Biochemist: Our target is the type VI secretion system ImpA family N-terminal domain-containing protein from Gammaproteobacteria, and the binder is a 92-residue minibinder.
Target sequence: MAGNTERLLKTGGDPRALADFTALRGELNKLAHPARPDVDWVRVEQLCLALFRQNGVELQTAVDFTLARTHTVGLAGLCEGLELLAGLVCHQWRGLWPPQTHARVALLASV
Starting binder sequence: SDLFDLFLEEVEEMMEEYPDNDELKELAEAYGEKFKEYVDIVKKIIRKLDDDDDDDDDDDEIEELEEELKKKLREIYKLFKKILEVLAKLFS

The two are predicted to dock like this:
């Protein structure tokens, strides 16, 4: 994306109809699986980026991206993800998907 | 909270490696304190949302907690950046 400088992100609505969101949920469901299969964090990251392009940025995928970048890049990745989340929360909160306060707070609690 | 916990664990490892760096210690303690406050705010909001009472005061209180949450997240982000700057100096 051109201009990684400080500017507002293109936010998007409900991503649940997108196949990439279903695939993203499927991969991350491994975290709760009793057999603890390995998560493909590079794939998670790629799915998040694809969703940002297809749907625009929304809070669930932004949290997932932060987690994936932390696993793929380490602390620099966490910094990127936290900067994304802080921007959304501080400057774009009003229009974020999911629209329910409880859903947003639950997502932020997972960070 | 998993990401904030992971960061704190890595910072604690760095504190063991550089035990004489007071700036790192002070920043890590501040980060831990702000993280605990963030978690407390999240818990308060969740409890308010689970309350079955239809009380107009709950809406005002939730709005205040949301503003406090936004402030805390920004404070955590600033501390996180400062810790990374200190660590970068230690590695140079």
């Amino acid at each position: 994306m051109a201009g990684n400088t400080e500017r507002l992100l293109k936010t998007g609505g409900d991503p649940r109809a997108l196949a990439d969101f279903t695939a993203l949920r499927g991969e991350l469901n491994k975290l709760a699986h009793p057999a603890r299969p390995d998560v493909d964090w590079v794939r998670v990251e790629q799915l998040c980026l694809a969703l940002f392009r297809q749907n625009g940025v929304e809070l669930q995928t932004a949290v997932d991206f932060t987690l994936a970048r932390t696993h793929t890049v380490g602390l620099a990745g966490l910094c990127e993800g936290l900067e994304l989340l802080a921007g959304l929360v501080c400057h774009q909160w009003r229009g974020l998907w999911p629209p329910q306060t409880h859903a947003r707070v639950a997502l932020l609690a997972s960070v | 909270s998993d990401l904030f916990d992971l960061f704190l664990e890595e910072v604690e490892e760095m504190m063991e490696e550089y035990p004489d760096n007071d700036e790192l210690k002070e920043l890590a303690e501040a980060y831990g304190e702000k993280f605990k406050e963030y978690v407390d705010i999240v818990k308060k909001i969740i409890r308010k949302l689970d309350d079955d009472d239809d009380d107009d005061d709950d809406d005002d209180e939730i709005e205040e907690l949301e503003e406090e949450l936004k402030k805390k997240l920004r404070e955590i982000y600033k501390l996180f950046k400062k810790i990374l700057e200190v660590l970068a100096k230690l590695f140079s």

Structural biologist: Everything we discuss is computed, not measured: the structures are models, and the verdicts on binding come from how a model rates the interface.

Biochemist: Start with L73->A and L84->F, two swaps in helix 3 of the binder. Is this mutant predicted to bind more strongly than the starting design?

Structural biologist: No, weaker, by prediction, so the starting design remains the incumbent. A73 is smaller than leucine and F84 is larger, but neither design settles into a trustworthy position on the target. The contacts therefore can't explain the result.

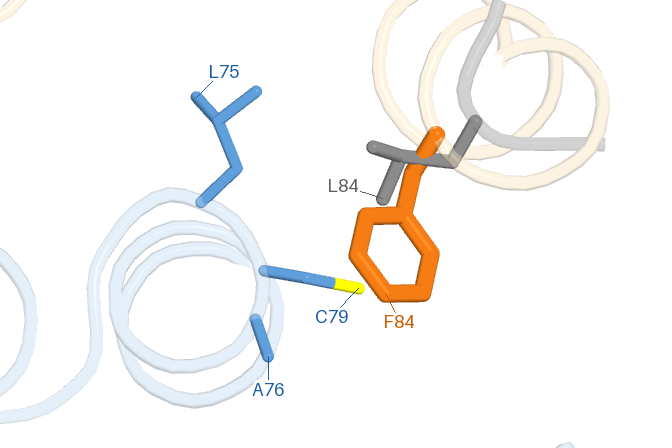
Close-up of L84->F near the target's L75, A76 and C79, with the old side chain gray, the new one orange and the target's residues blue. In every panel, a dashed line is a polar contact in that particular model; the text goes by what most predictions agree on, which may be fewer bonds.

Biochemist: Next, four swaps at once: F4->I and E10->P in helix 1, I45->A in helix 2, and L69->I in helix 3. What do they do to predicted affinity?

Structural biologist: They reduce it, and the incumbent stays. Proline generally disrupts the middle of a helix, so E10->P may hurt the fold, but that is only an inference. Again there is no reliable placement before or after, and four swaps together can't be told apart.

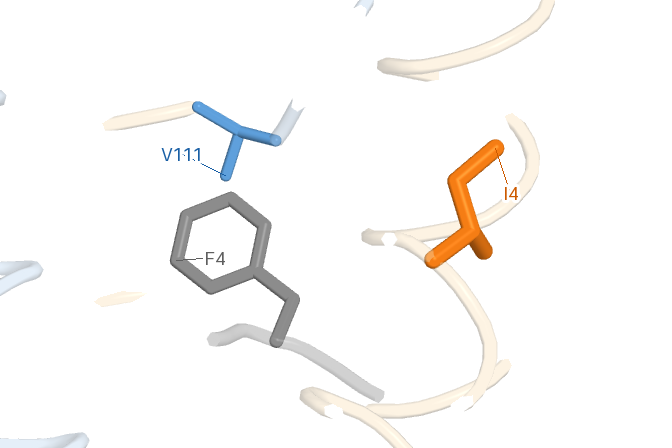
Close-up of F4->I near the target's V111, with the old binder laid onto the new pose.

Biochemist: Is E10->D in helix 1 with F80->W in helix 3 an upgrade? One keeps its negative charge, the other trades one aromatic for a bigger one.

Structural biologist: No, a downgrade, as predicted. Neither swap is carried forward. With no dependable pose on either side, the model gives no contact-based reason.

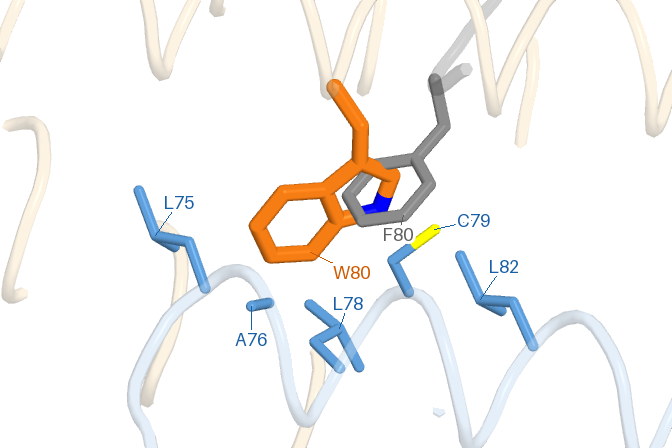
Close-up of F80->W near the target's L75, A76, L78, C79 and L82.

Biochemist: Now F35->Y in helix 2 with L73->F in helix 3. Is that mutant the stronger binder?

Structural biologist: Yes, far stronger in the predictions, and it becomes the incumbent with both swaps. The model now commits to a pose. F73 sits against the target's L85, A86, V89 and L108, a greasy patch where a large aromatic ring plausibly fits well. Y35 has no lasting contact with the target, though the two swaps were never tested apart.

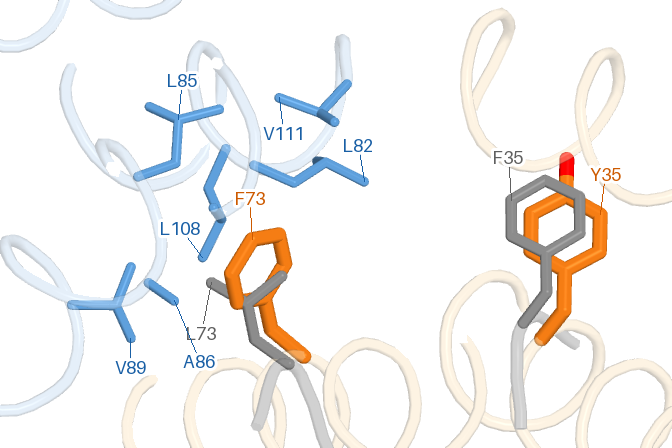
Close-up of L73->F and F35->Y near the target's L82, L85, A86, V89, L108 and V111.

Biochemist: With that pose to work from, what do E10->L in helix 1 and I45->Y in helix 2 do to affinity?

Structural biologist: They are predicted to reduce it sharply, so both are dropped. In the incumbent, I45 rests against the target's V105, while E10 has no steady partner. The mutant loses its credible pose altogether. Tyrosine is bulkier and more polar than isoleucine, which may not suit that spot, but E10->L could share the blame.

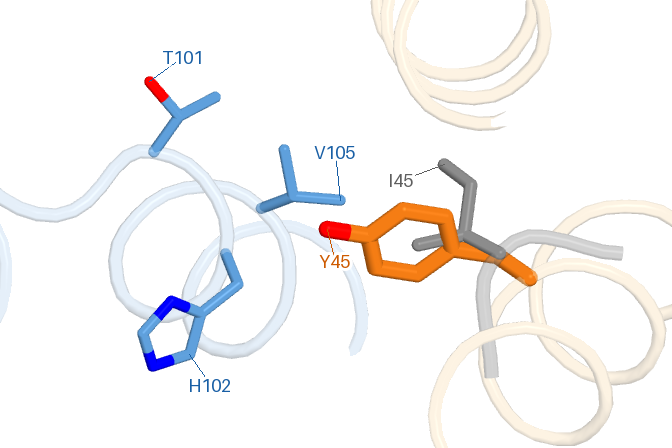
Close-up of I45->Y near the target's T101, H102 and V105.

Biochemist: Is E66->H with L84->N, both in helix 3, an upgrade?

Structural biologist: No, a severe downgrade by prediction, and the incumbent holds. E66 hydrogen-bonds to the target's W93, touches T101 and V105, and forms a salt bridge with R104. H66 keeps all of that except the salt bridge, since it lacks the negative charge. N84 has only a faint hold on L75 and C79, where L84 sat snugly. E63 gains a hydrogen bond to T101, which evidently doesn't compensate.

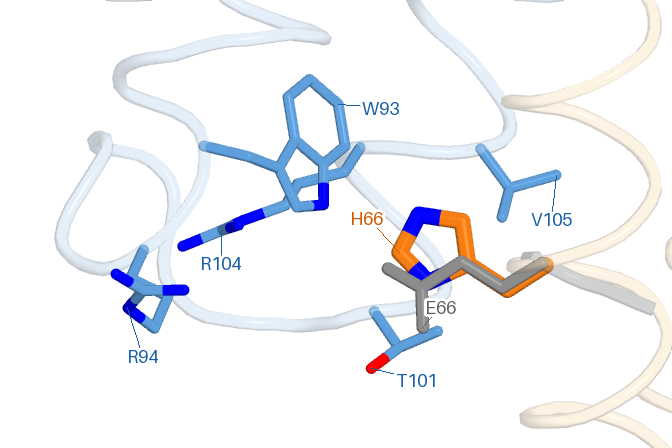
Close-up of E66->H near the target's W93, R94, T101, R104 and V105.

Biochemist: What about E63->K and L69->F, also in helix 3? Does that mutant bind more strongly than the incumbent?

Structural biologist: No, it is predicted to be weaker, and neither swap is kept. F69 actually reaches more of the target, adding W93 and V105 to L108. Yet helix 1 loses ground: L3 lets go of T66, F4 of V111 and F7 of L78. Perhaps the larger ring costs more elsewhere than it earns. Residue 63 has no steady contact in either form.

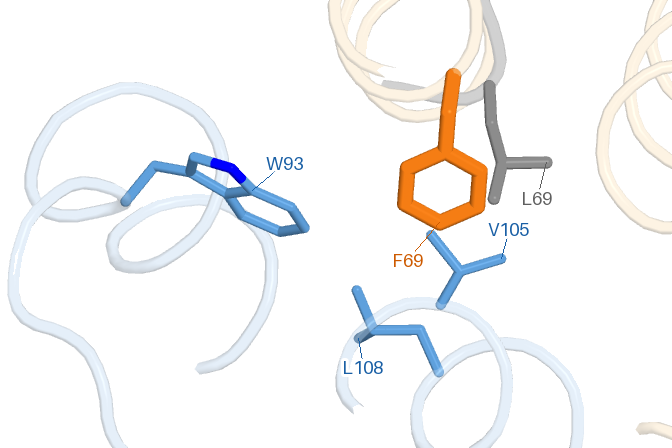
Close-up of L69->F near the target's W93, V105 and L108.

Biochemist: A basic question: what do E10->R in helix 1 and L49->Q in helix 2 do to predicted affinity?

Structural biologist: They lower it, so the incumbent stands. L49 leans on the target's H102, and Q49 only grazes it. A polar side chain probably gives up some greasy contact there. Residue 10 has no steady contact as glutamate or arginine, so the poses say nothing about its part.

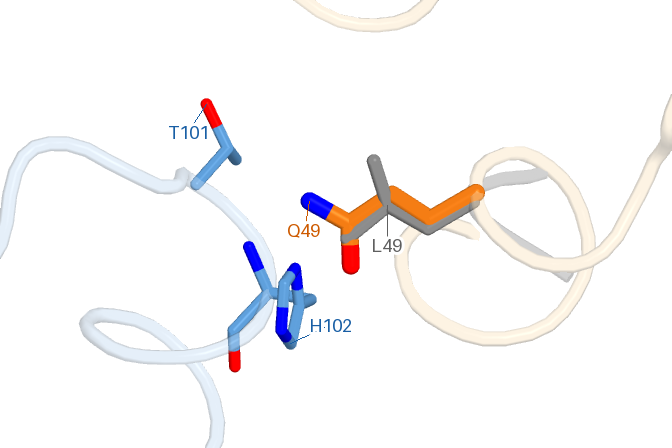
Close-up of L49->Q near the target's T101 and H102, with the old binder laid onto the new pose.

Biochemist: Then a four-part mutant: S1->L in the leading loop, Y38->L and I45->V in helix 2, and F73->Q in helix 3. An upgrade?

Structural biologist: No, a steep downgrade in the model, and nothing carries over. The incumbent has a lot at stake here: S1's backbone bonds to the backbone of the target's A109, S110 and V111, Y38's side chain hydrogen-bonds to L108's backbone, I45 meets V105, and F73 fills its greasy patch. The mutant has no believable pose. Leucine can't make Y38's hydrogen bond and glutamine is a polar stand-in for F73, but the shares can't be separated.

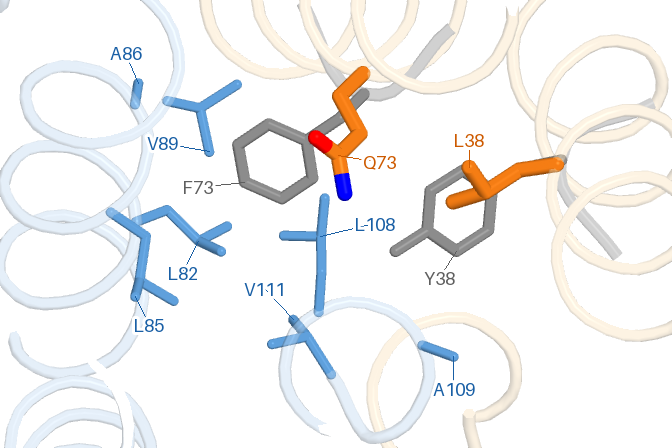
Close-up of F73->Q and Y38->L near the target's L82, L85, A86, V89, L108, A109 and V111, with the variant laid onto the earlier design's pose.

Biochemist: Y38->L again, this time with F7->Q in helix 1. Is this one a stronger binder than the incumbent?

Structural biologist: No, much weaker, according to the predictions, so the incumbent remains. F7 nestles against the target's L75 and L78, a greasy pair that should favor phenylalanine over glutamine. Y38's hydrogen bond is forfeited as well, and the pose falls apart once more.

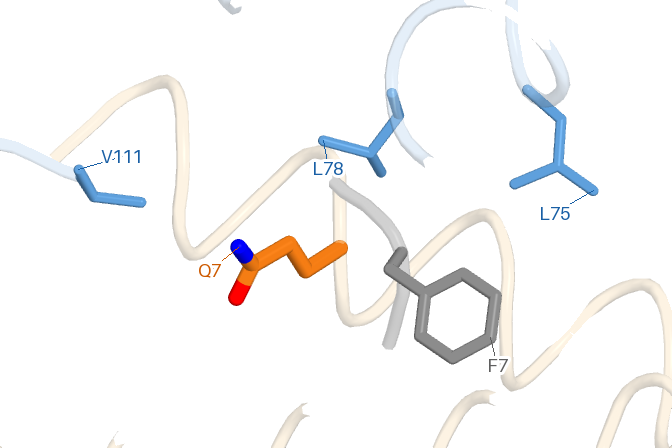
Close-up of F7->Q near the target's L75, L78 and V111, with the variant laid onto the earlier design's pose.

Biochemist: And Y38->A with E63->D, a change in helix 3 that keeps the charge? What happens to affinity?

Structural biologist: It drops a long way, by prediction, and both swaps are discarded. Alanine has neither the ring nor the hydroxyl of Y38, and no trustworthy pose survives. E63 had no steady contact to lose, so Y38 is the likelier culprit, though that isn't proven.

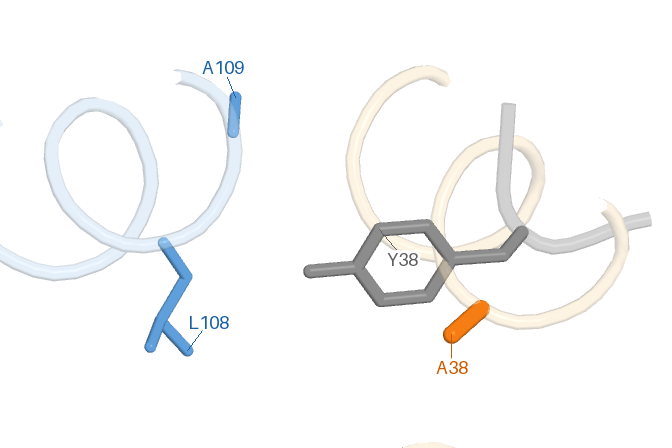
Close-up of Y38->A near the target's L108 and A109.

Biochemist: Is L69->F with F73->Y, both in helix 3, an upgrade?

Structural biologist: No, a large downgrade as modelled; the incumbent keeps its place. Y73 touches the same four target residues as F73, and F69 again gains W93 and V105. The losses lie elsewhere: L3's backbone hydrogen bond to V111, F4's contact with V111, and E66's salt bridge to R104. Tyrosine's extra hydroxyl may be unwelcome in a greasy patch, but L69->F clouds the reading.

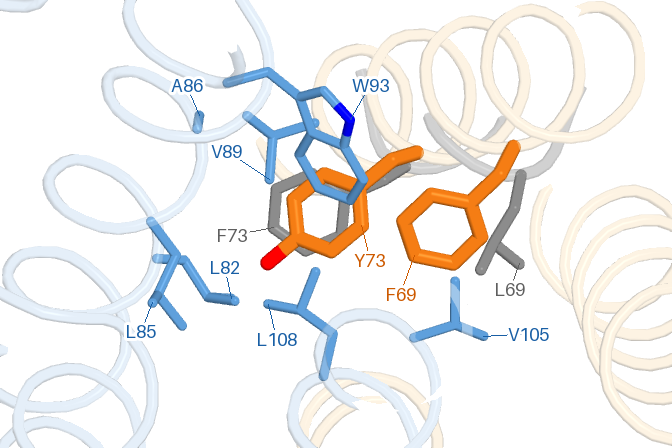
Close-up of F73->Y and L69->F near the target's L82, L85, A86, V89, W93, V105 and L108.

Biochemist: Four more together: D2->R in the leading loop, V39->K and I46->L in helix 2, and R74->A in helix 3. Is the mutant predicted to bind more strongly?

Structural biologist: Yes, far more strongly, and all four swaps join the incumbent. R2's side chain hydrogen-bonds to A109's backbone and rests on V111, replacing D2's backbone bond to V111. L46 now meets H102 and V105, which I46 did not. A74 has only a weak brush with C90, where R74 had a fuller contact, and K39 touches nothing steadily. The gain belongs to the group; no single swap can claim it.

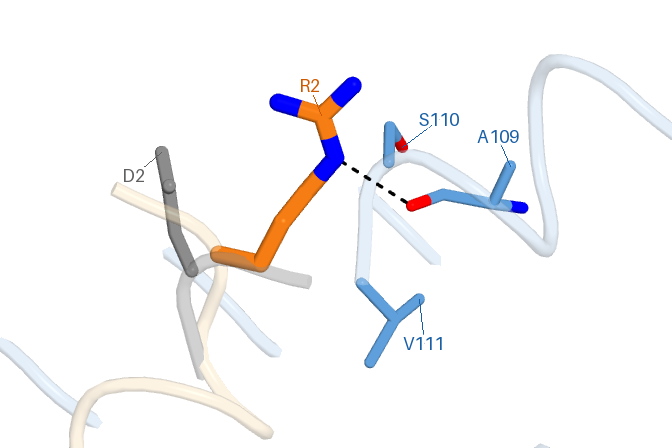
Close-up of D2->R near the target's A109, S110 and V111.

Biochemist: From that new incumbent, what do F4->K in helix 1 and I62->L in helix 3 do to affinity?

Structural biologist: They cut it heavily, the model predicts, so both are rejected. F4 lies against the target's L82 and V111, and its backbone bonds to V111's. K4 keeps only a trace of V111, and a charged side chain is a poor match for greasy neighbors. E66 also loses its bonds to W93 and R104. I62 had only a marginal contact with T101.

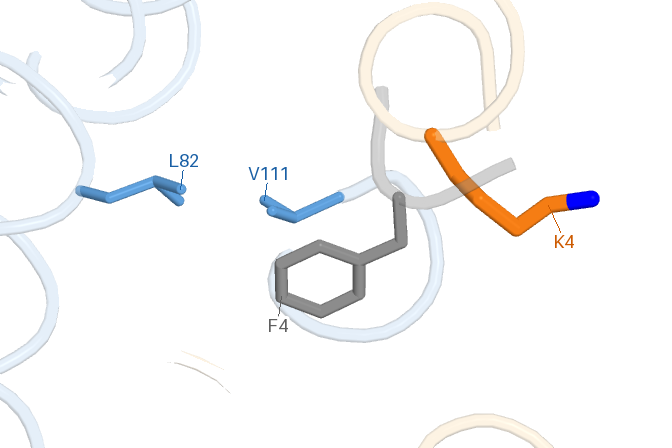
Close-up of F4->K near the target's L82 and V111.

Biochemist: I45->L in helix 2 and F80->L in helix 3 each trade one greasy side chain for another. An upgrade?

Structural biologist: More of a sidegrade, by prediction: about equal, so the incumbent stays unchanged. L45 still meets V105. L80 keeps L78, C79 and L82 but gives up L75. Both positions seem to tolerate leucine, at least as a pair.

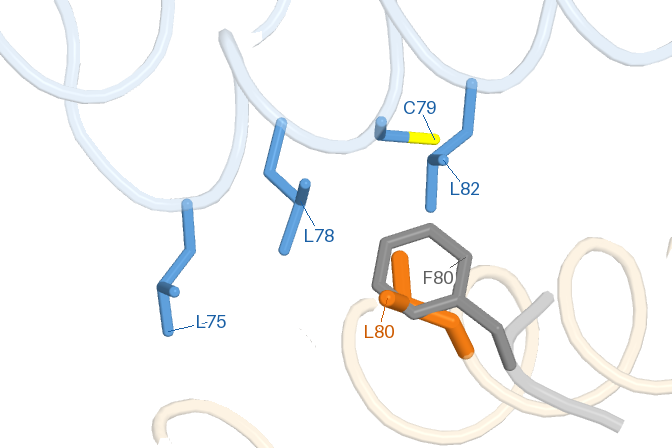
Close-up of F80->L near the target's L75, L78, C79 and L82.

Biochemist: Is the mutant with V42->A in helix 2 and K70->Q in helix 3 a stronger binder?

Structural biologist: Yes, stronger in the predictions, and it takes over as the incumbent. Q70 stays against the target's V89 and W93 and adds a side-chain hydrogen bond to V89's backbone. A42 retreats to slight contact with V105 and A109, while L46 picks up A106. The new hydrogen bond may help, but the swaps arrived together.

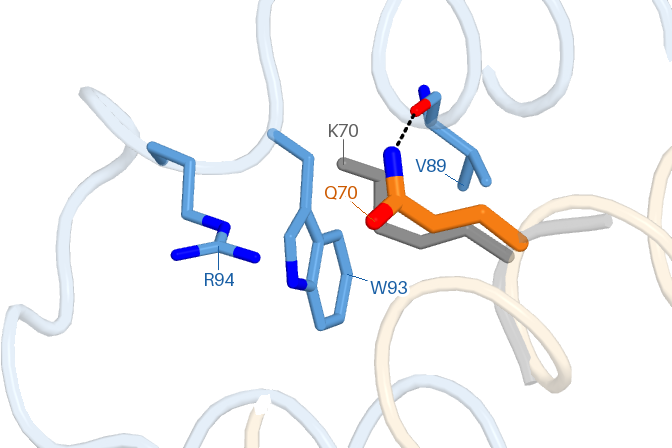
Close-up of K70->Q near the target's V89, W93 and R94.

Biochemist: Y77->F in helix 3 removes a hydroxyl, and K89->R near the end of that helix keeps a positive charge. What is the effect on affinity?

Structural biologist: Essentially none is expected, so the incumbent stays as it is. F77 touches the same L82, E83 and A86 as Y77, which suggests the ring matters more than the hydroxyl. Residue 89 has no steady contact either way.

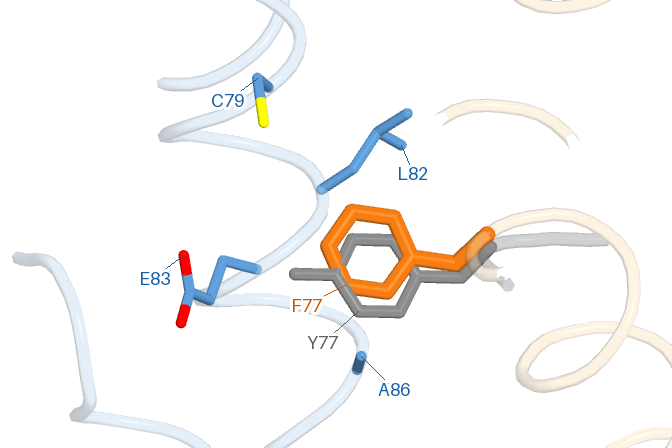
Close-up of Y77->F near the target's C79, L82, E83 and A86.

Biochemist: Is this set an upgrade: R2->A in the loop, F4->H in helix 1, Y38->F in helix 2 and F80->Y in helix 3?

Structural biologist: No, a downgrade by prediction, and none is adopted. A2 makes only light contacts. H4 keeps the backbone bond to V111 but loses its side-chain contact with L82 and V111. F38 still rests on L108 and A109, without the hydrogen bond to L108's backbone. Y80 loses C79. Several small losses may add up, but they can't be weighed individually.

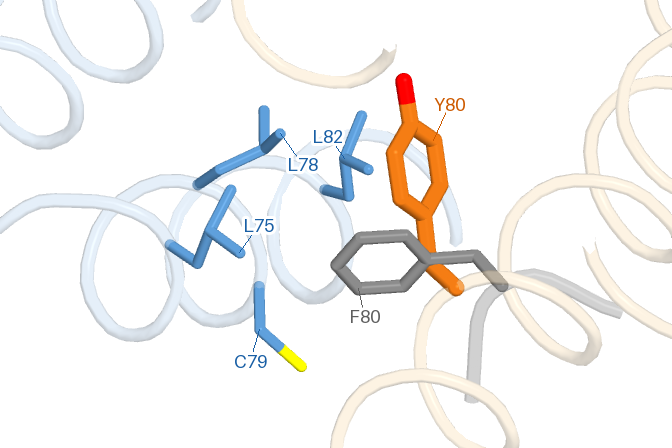
Close-up of F80->Y near the target's L75, L78, C79 and L82.

Biochemist: And I45->Y in helix 2 with E63->K, E66->P and L84->F in helix 3? Does this mutant outdo the incumbent?

Structural biologist: No, it is predicted to be weaker, and the incumbent survives. Y45 reaches T101 and H102 as well as V105, and F84 adds A76 to L75 and C79. But P66 can make neither E66's hydrogen bond to W93 nor its salt bridge to R104. That loss may outweigh the added contacts, though four swaps moved at once.

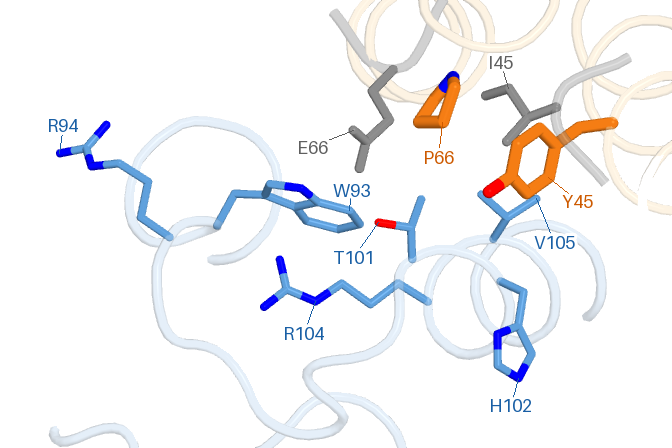
Close-up of E66->P and I45->Y near the target's W93, R94, T101, H102, R104 and V105.

Biochemist: So which design is the overall best?

Structural biologist: The mutant that brought in V42->A and K70->Q, on top of F35->Y, L73->F, D2->R, V39->K, I46->L and R74->A. It is predicted to bind far better than the starting design.
Final binder sequence: SRLFDLFLEEVEEMMEEYPDNDELKELAEAYGEKYKEYKDIAKKILRKLDDDDDDDDDDDEIEELEEELQKKFAEIYKLFKKILEVLAKLFS

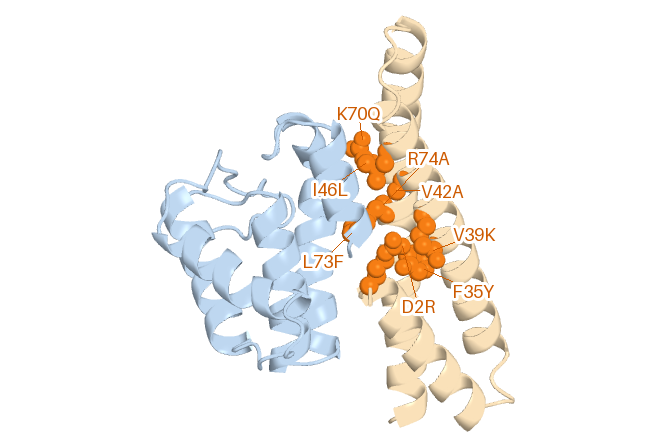
The whole final complex, with the target pale blue, the binder pale orange, and the side chains that differ from the start shown as orange spheres.

Biochemist: What does this target want from a binder?

Structural biologist: Mostly greasy side chains, with a few well-placed polar ones. The predictions favor phenylalanine at binder positions 4, 7 and 73, against the target's L82 and V111, its L75 and L78, and its L85, A86, V89 and L108. Polar or charged replacements there all fared worse, always in company. Position 77 wants an aromatic ring, and position 80 a greasy side chain, phenylalanine or leucine.

Leucine is favored at 49, 69 and 84. Phenylalanine at 69 gained contacts yet lost out twice. Position 45 suits isoleucine or leucine facing V105; both tyrosine mutants did worse.

Among polar positions, keep Y38 for its bond to L108's backbone, and E66 for W93 and R104. Every mutant that changed either one was predicted to be weaker. R2 and Q70 look useful, but their benefit was never isolated.

Avoid polar groups against the greasy patches, avoid losing the negative charge that faces R104, and don't assume that a bigger side chain with more contacts means tighter predicted binding.